A tryptophan on a helix of the target, a VRR-NUC domain-containing protein from Ruminococcus bromii, marks a largely hydrophobic site that also includes lysines and a loop glutamate. The binder is a nanobody. Every structure and binding outcome here comes from computation, with nothing measured.

Target sequence: MNKLKTMKSSESVEQQKLFAWAEIARMIPEYKGIELMYHIPNEGKRSNYTGGKMKKEGMKNGVSDVCLPLARGIYHGFYIEMKYGKNKLTDEQLLFLKGVKKQGYATAVCYTAEEAIRKLKLYFQLKEYQEATNGN

Starting nanobody: DVQLQESGGGLVQAGGSLRLSCAASGSLSSFDFVGWWRQAPGKEREFVARINRGGSTYLADSVKGRFTISIDSAENTLALQMNRLKPEDTAVYYCFALLFAPYWGQGTQVTVSS

Co-folded model of the target and the binder:
């Protein structure tokens, strides 16, 4: 049986809606570059063996669900954490988002595909990438 | 929950013209983009043209200068005027609308005979 068709997680459904939108958006000039957006596989069913191997291969708790490695404005890219319902950021998720934000990435926490798409729309309205000048 | 219905397809000789229409159950102005895609037999669906919310148009290189896309605000319909048709334009033409999800019409067949 295809588990995607029997999903109970609304987070996964919202993420699927986001990428369905992106498939059409990539053919529209205003969103050129959206085809670089990808899901970071950091969730799923695990056995003790599979979970241990993934950590040895560099899987990291708290990494956001979605990354757009397209630079715009002063940002190097855009990390999006997908949530659903009343779920809150874990400490690990918050730490990751703070870390990449400090490194010059845009970040967002989104509870619906619509919310994520609105943030991406704003991101694509930023000017062509300009490396930020800072004295540090 | 938006329904799109195409009309105006048919058979036409090369060099001829056709006008496709797309009626929408909701206001076309509510979408970020409305437009047309096409699919020839055995090929992937291909972008043709779109209008954005600000009224700006964009057409694929293969149809620039021959096709015109427009909205009839009074009738809430999207149109594709196709001139100087070529056999390569033979395809099923789909109306689409995009805001947070893509909506597709059922398609209308355009056949251009040589």
């Amino acid at each position: 049986m295809n588990k995607l068709k029997t999903m109970k997680s609304s987070e996964s459904v919202e993420q699927q809606k986001l990428f369905a939108w992106a498939e059409i958006a990539r053919m529209i000039p205003e969103y050129k570059g959206i085809e670089l957006m990808y899901h970071i596989p950091n969730e799923g069913k695990r056995s003790n063996y599979t979970g241990g191997k993934m950590k040895k291969e560099g899987m990291k708790n708290g990494v956001s669900d979605v990354c757009l490695p397209l630079a715009r404005g002063i940002y190097h890219g855009f990390y999006i954490e997908m949530k659903y319902g009343k779920n809150k950021l874990t400490d690990e998720q918050l730490l990751f988002l703070k870390g990449v934000k400090k490194q010059g990435y845009a970040t967002a926490v989104c509870y619906t595909a619509e919310e994520a798409i609105r943030k991406l729309k704003l991101y694509f309205q930023l000017k062509e990438y300009q490396e930020a000048t800072n004295g540090n | 929950d938006v329904q799109l219905q195409e009309s105006g397809g048919g058979l036409v000789q090369a060099g001829g013209s056709l006008r496709l229409s797309c009626a929408a159950s909701g206001s076309l102005s509510s979408f970020d983009f409305v437009g047309w895609w096409r699919q020839a037999p055995g090929k992937e669906r291909e972008f043709v043209a779109r209008i954005n919310r600000g009224g700006s148009t964009y057409l694929a290189d293969s149809v620039k200068g021959r096709f015109t896309i427009s909205i009839d605000s009074a009738e809430n319909t999207l149109a594709l005027q196709m001139n100087r048709l070529k056999p390569e334009d033979t395809a099923v033409y789909y109306c689409f609308a995009l805001l947070f999800a893509p909506y597709w019409g059922q398609g209308t067949q355009v056949t251009v005979s040589s």

Numbering runs sequentially along each chain, not by an antibody scheme. At the start, the nanobody's CDR3 meets that tryptophan, Trp21, along with target Ile24 and Ile117. Binder Phe33 and Tyr58 lie against the target loop from Ile28 to Tyr31, while binder Asp32 and Arg50 form salt bridges with target Lys121 and Glu30, respectively.

## Round 1: P102D

The predicted call on P102D is that it greatly reduces binding. Pro102 in CDR3 rests on target Ile24, and with aspartate there the nanobody cannot be placed reliably. A charge is probably costly beside this hydrophobic side chain. The starting design remains the running best.

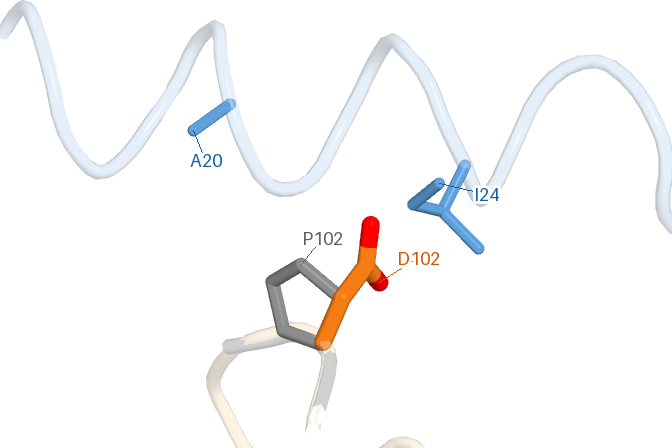
P102D overlaid on the earlier pose, with the old side chain gray, the new one orange, and target Ala20 and Ile24 blue. These views use one predicted model apiece and draw its polar contacts as dashes; a bond that most other predictions lack is treated as absent in the text.

## Round 2: F33W/R53E/F100Y

The F33W/R53E/F100Y variant looks like a far worse binder than the running best in prediction. Beforehand, binder Phe33 touches target Ile28, Glu30 and Tyr31, binder Phe100 touches target Glu114, Ile117 and Arg118, and binder Arg53 has no consistent partner. The variant gives no dependable pose to show which replacement is responsible, and it is dropped.

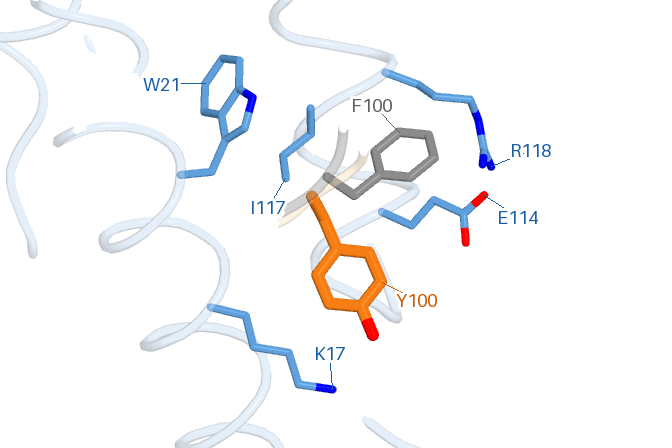
F100Y with target Lys17, Trp21, Glu114, Ile117 and Arg118.

## Round 3: R50G/L98Y/L99F

R50G/L98Y/L99F seems to hurt predicted binding badly and is set aside. Glycine cannot make binder Arg50's salt bridge to target Glu30. Meanwhile, bulky rings replace binder Leu98, which lies on target Trp21 and Ile24, and binder Leu99, whose backbone hydrogen-bonds to Trp21. Lost charge pairing or crowding could explain why no clear pose emerges.

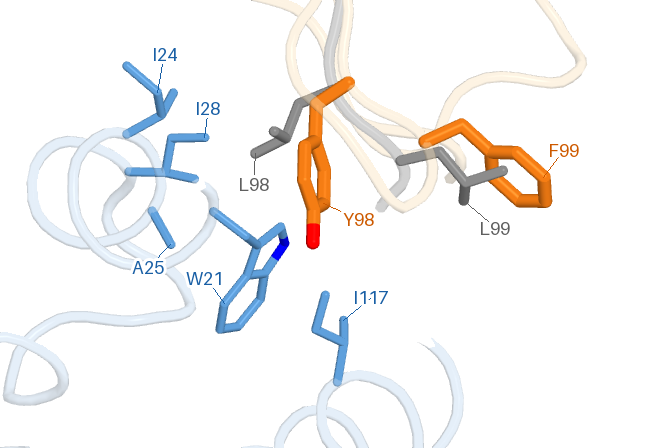
L98Y/L99F overlaid on the earlier pose, near target Trp21, Ile24, Ala25 and Ile28.

## Round 4: L99W

For L99W, the prediction is reduced binding, so leucine stays. Binder Leu99 bonds to target Trp21 through its backbone, an interaction that needs no larger side chain. The variant's placement is uncertain, perhaps because the rigid indole is hard to accommodate.

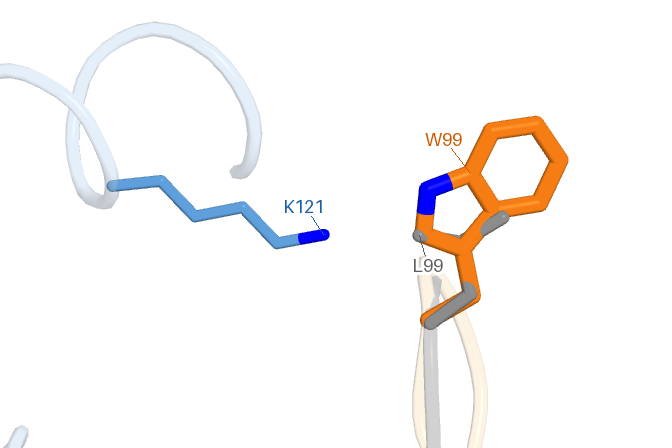
L99W with target Lys121.

## Round 5: L99R/P102A

The modelled L99R/P102A variant looks like a better binder than the running best and takes its place. Binder Arg99 keeps the backbone hydrogen bond to target Trp21, though it sits near the like charge of target Lys121. Binder Ala102 touches target Trp21 as well as Ile24. Elsewhere, binder Leu98 now reaches target Ala25 and Tyr31, and binder Phe100 reaches Lys121. Removing proline may let CDR3 settle closer, but neither replacement is tested alone.

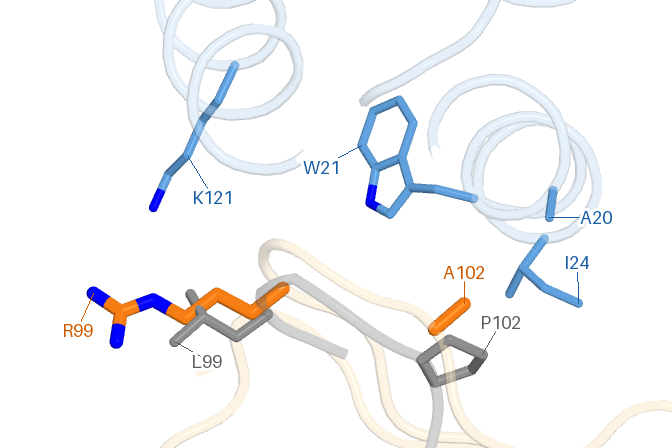
L99R/P102A with target Ala20, Trp21, Ile24 and Lys121.

## Round 6: Y58R

Y58R seems to help predicted binding and is carried forward. In CDR2, arginine leans on target Pro29 as tyrosine did, and binder Leu98 gains contact with target Ile28. A positive charge plausibly suits the neighbouring target Glu30, although no new salt bridge appears.

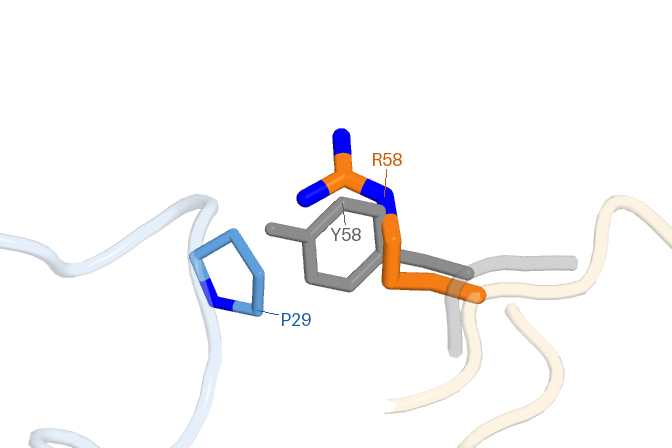
Y58R with target Pro29.

## Round 7: F33W

The computed call on F33W alone is sharply reduced binding, and it is not kept. Phe33 in CDR1 fits against target Ile28, Glu30 and Tyr31, whereas tryptophan leaves the nanobody without a convincing pose. The larger ring may be awkward in the interface as currently arranged.

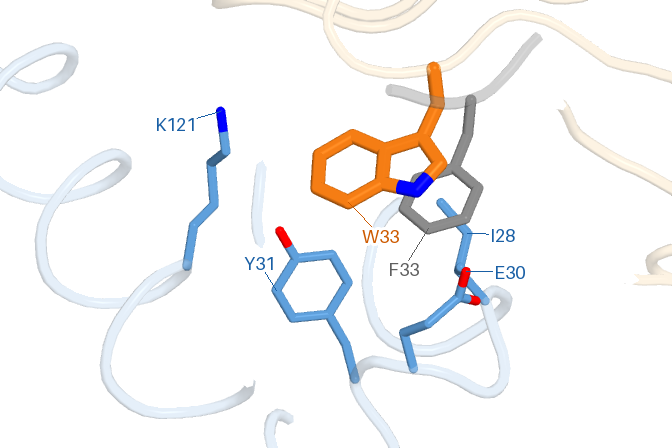
F33W with target Ile28, Glu30, Tyr31 and Lys121.

## Round 8: F33W/R53E/F100Y

On the updated background, F33W/R53E/F100Y is predicted to be a worse binder than the running best, which stands. Binder Tyr100 retains phenylalanine's contacts and adds a hydrogen bond to target Lys121, while binder Glu53 finds no lasting partner. Binder Trp33 loses target Tyr31, and binder Leu98 loses target Ile28. Poorer packing on the loop may outweigh the new bond.

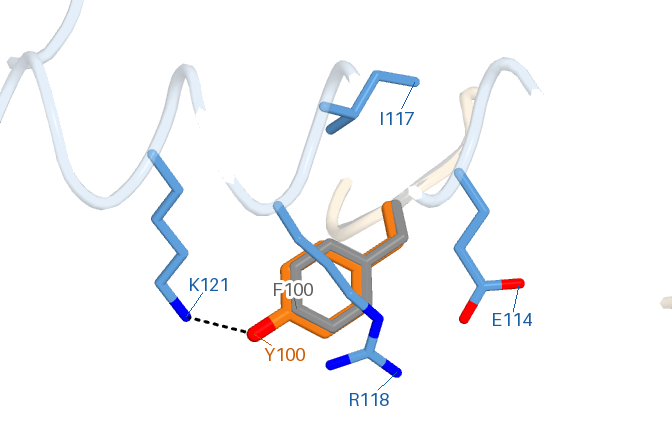
F100Y with target Glu114, Ile117, Arg118 and Lys121.

## Round 9: F100E

F100E seems to hurt computed binding severely and is discarded. Binder Phe100 lies across target Glu114, Ile117, Arg118 and Lys121. Glutamate might appear a good match for the positive pair, yet no reliable pose results. The ring probably exploits Ile117 and the hydrocarbon stems of its charged neighbours.

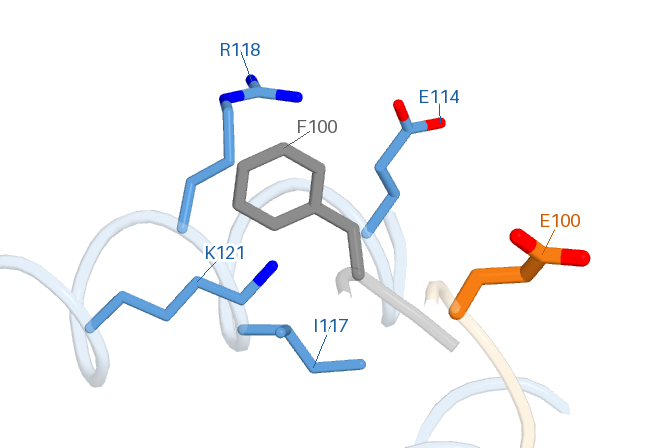
F100E with target Glu114, Ile117, Arg118 and Lys121.

## Round 10: R53E/L98G/F100Y

The prediction for R53E/L98G/F100Y is enhanced binding, making it the running best. The pose shifts. Binder Leu98 had covered target Trp21, Ile24, Ala25, Ile28 and Tyr31; glycine only grazes Ile24, and binder Phe33 now covers that patch. Binder Glu53 forms a salt bridge with target Lys121, where arginine had no partner. Binder Tyr100 keeps target Ile117 but trades its other contacts for Lys17 and Trp21.

Binder Asp32 also gains packing and a hydrogen bond with target Trp21, while binder Phe33, Arg45 and Arg58 leave target Glu30, Met27 and Pro29, respectively. Since R53E and F100Y did not produce this arrangement in round 8, removing leucine may open the way, though its effect is not isolated.

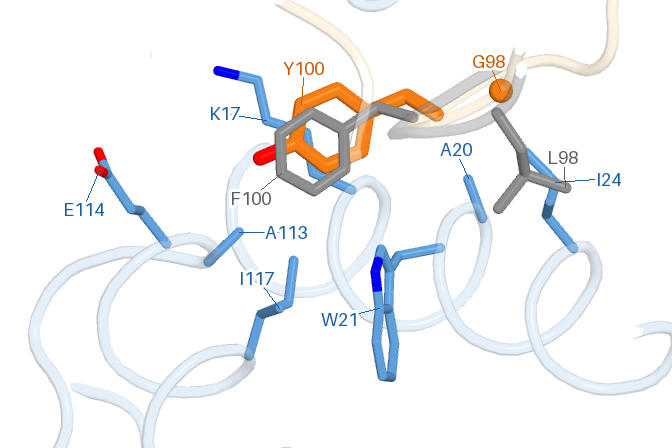
L98G/F100Y with the old binder overlaid on the new pose, near target Lys17, Trp21, Ile24 and Ile117.

## Round 11: F33Y/E53R/Y100F

As modelled, F33Y/E53R/Y100F looks like a much worse binder than the running best and is dropped. Binder Tyr33 hydrogen-bonds to target Tyr31 but gives up Trp21, Ile24 and Ala25. Binder Arg53 loses the bridge to target Lys121, while binder Phe100 keeps tyrosine's contacts. This suggests that positions 33 and 53 are the likelier causes.

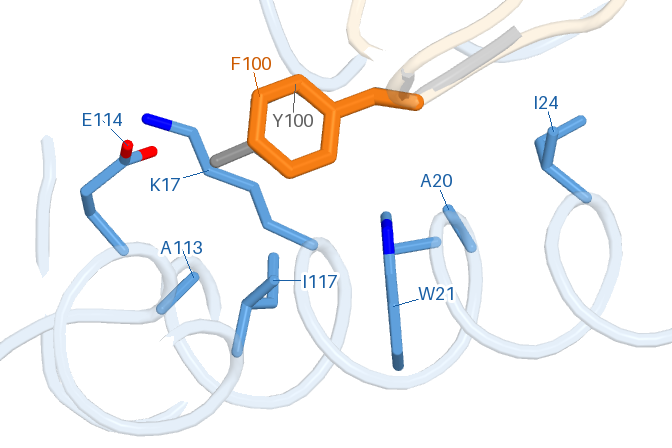
Y100F with target Lys17, Trp21 and Ile117 among its neighbours.

## Round 12: G98F/A102Y

G98F/A102Y seems to hurt predicted binding greatly, so both small residues stay. Binder Gly98 and Ala102 only brush target Ile24, but with rings in their place no trustworthy pose is found. Sparse contact need not mean spare room: small residues may be what lets their neighbours approach.

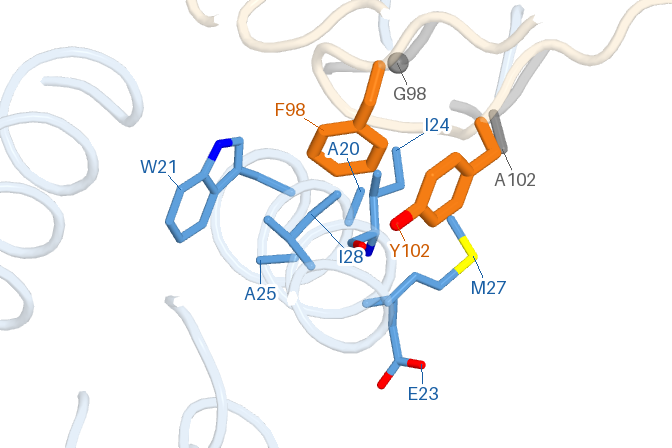
G98F/A102Y overlaid on the earlier pose, near target Ala20, Trp21, Ile24 and Met27.

## Round 13: F33H/R58Y/R99E

The predicted call on F33H/R58Y/R99E is a steep loss of binding, leaving the running best unchanged. Histidine puts a more polar ring at binder Phe33's hydrophobic seat, and tyrosine cannot keep binder Arg58's current salt bridge with target Glu30. Glutamate reverses the charge of binder Arg99, which skims target Glu114. Any of these could contribute, and the pose is too uncertain to say which.

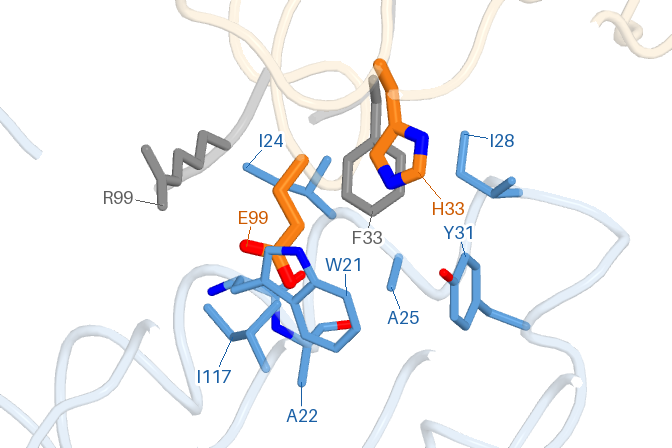
F33H/R99E overlaid on the earlier pose, near target Trp21, Ile24, Ile28 and Tyr31.

## Round 14: F33W/R58K/R99T

In prediction, F33W/R58K/R99T looks like a better binder than the running best and succeeds it. Binder Trp33 covers target Trp21, Ile24, Ala25, Ile28 and Tyr31, as phenylalanine did. Binder Lys58 exchanges the salt bridge to target Glu30 for contact with Pro29, and binder Thr99, like arginine, touches the target only lightly. Some packing by binder Asp32, Arg50 and Phe96 is lost, so the contacts do not readily explain the gain. Possibly the larger ring fills the patch better now that binder Leu98 is gone.

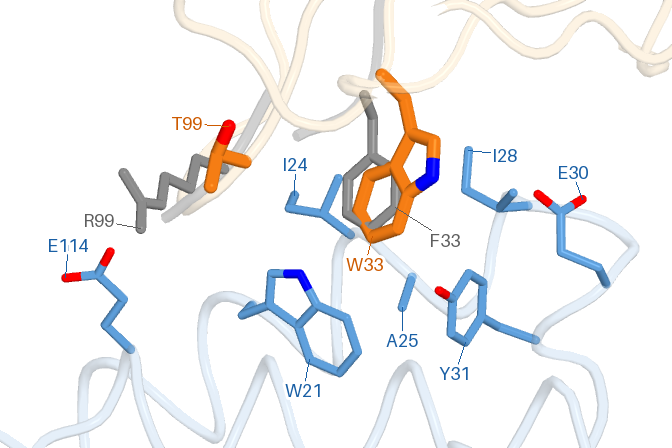
F33W/R99T with target Trp21, Ile24, Ala25, Ile28 and Tyr31.

## Round 15: K58R

K58R seems not to matter for predicted binding, and lysine is retained. Binder Lys58 rests on target Pro29, whereas arginine just reaches target Glu30. Either positive side chain appears to serve.

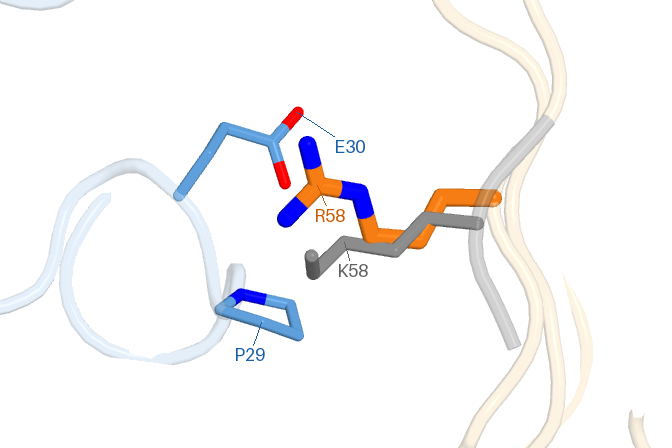
K58R with target Pro29 and Glu30.

## The resulting design

The best design overall comes from round 14. It carries F33W/R53E/Y58K/L98G/L99T/F100Y/P102A and is predicted to bind far better than the start, with a confidently modelled interface.

Final sequence: DVQLQESGGGLVQAGGSLRLSCAASGSLSSFDWVGWWRQAPGKEREFVARINEGGSTKLADSVKGRFTISIDSAENTLALQMNRLKPEDTAVYYCFAGTYAAYWGQGTQVTVSS

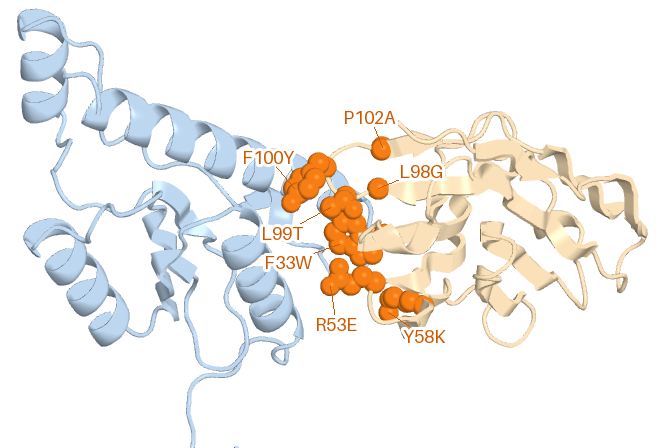
The final complex, with the target pale blue, the binder pale orange and side chains that differ from the start as orange spheres.

The predictions favor two aromatic anchors around target Trp21. Binder Trp33 covers the hydrophobic patch extending to target Tyr31, and binder Tyr100 lies on target Lys17, Ala20, Trp21 and Ile117. Tryptophan at 33 is favored only in a design with glycine at 98. Binder Trp37, Phe96 and Trp104 add packing on target Met27, as binder Phe47 does on target Pro29.

Around this core, the predictions favor complementary charges: binder Asp32 and Glu53 for target Lys121, binder Arg50 for target Glu30, and lysine or arginine at binder position 58. They argue against acidic residues at binder positions 100 and 102, and against tryptophan at 99. Rings at 98 or 102 and more polar rings at 33 also look best avoided, although that evidence comes only from combined replacements.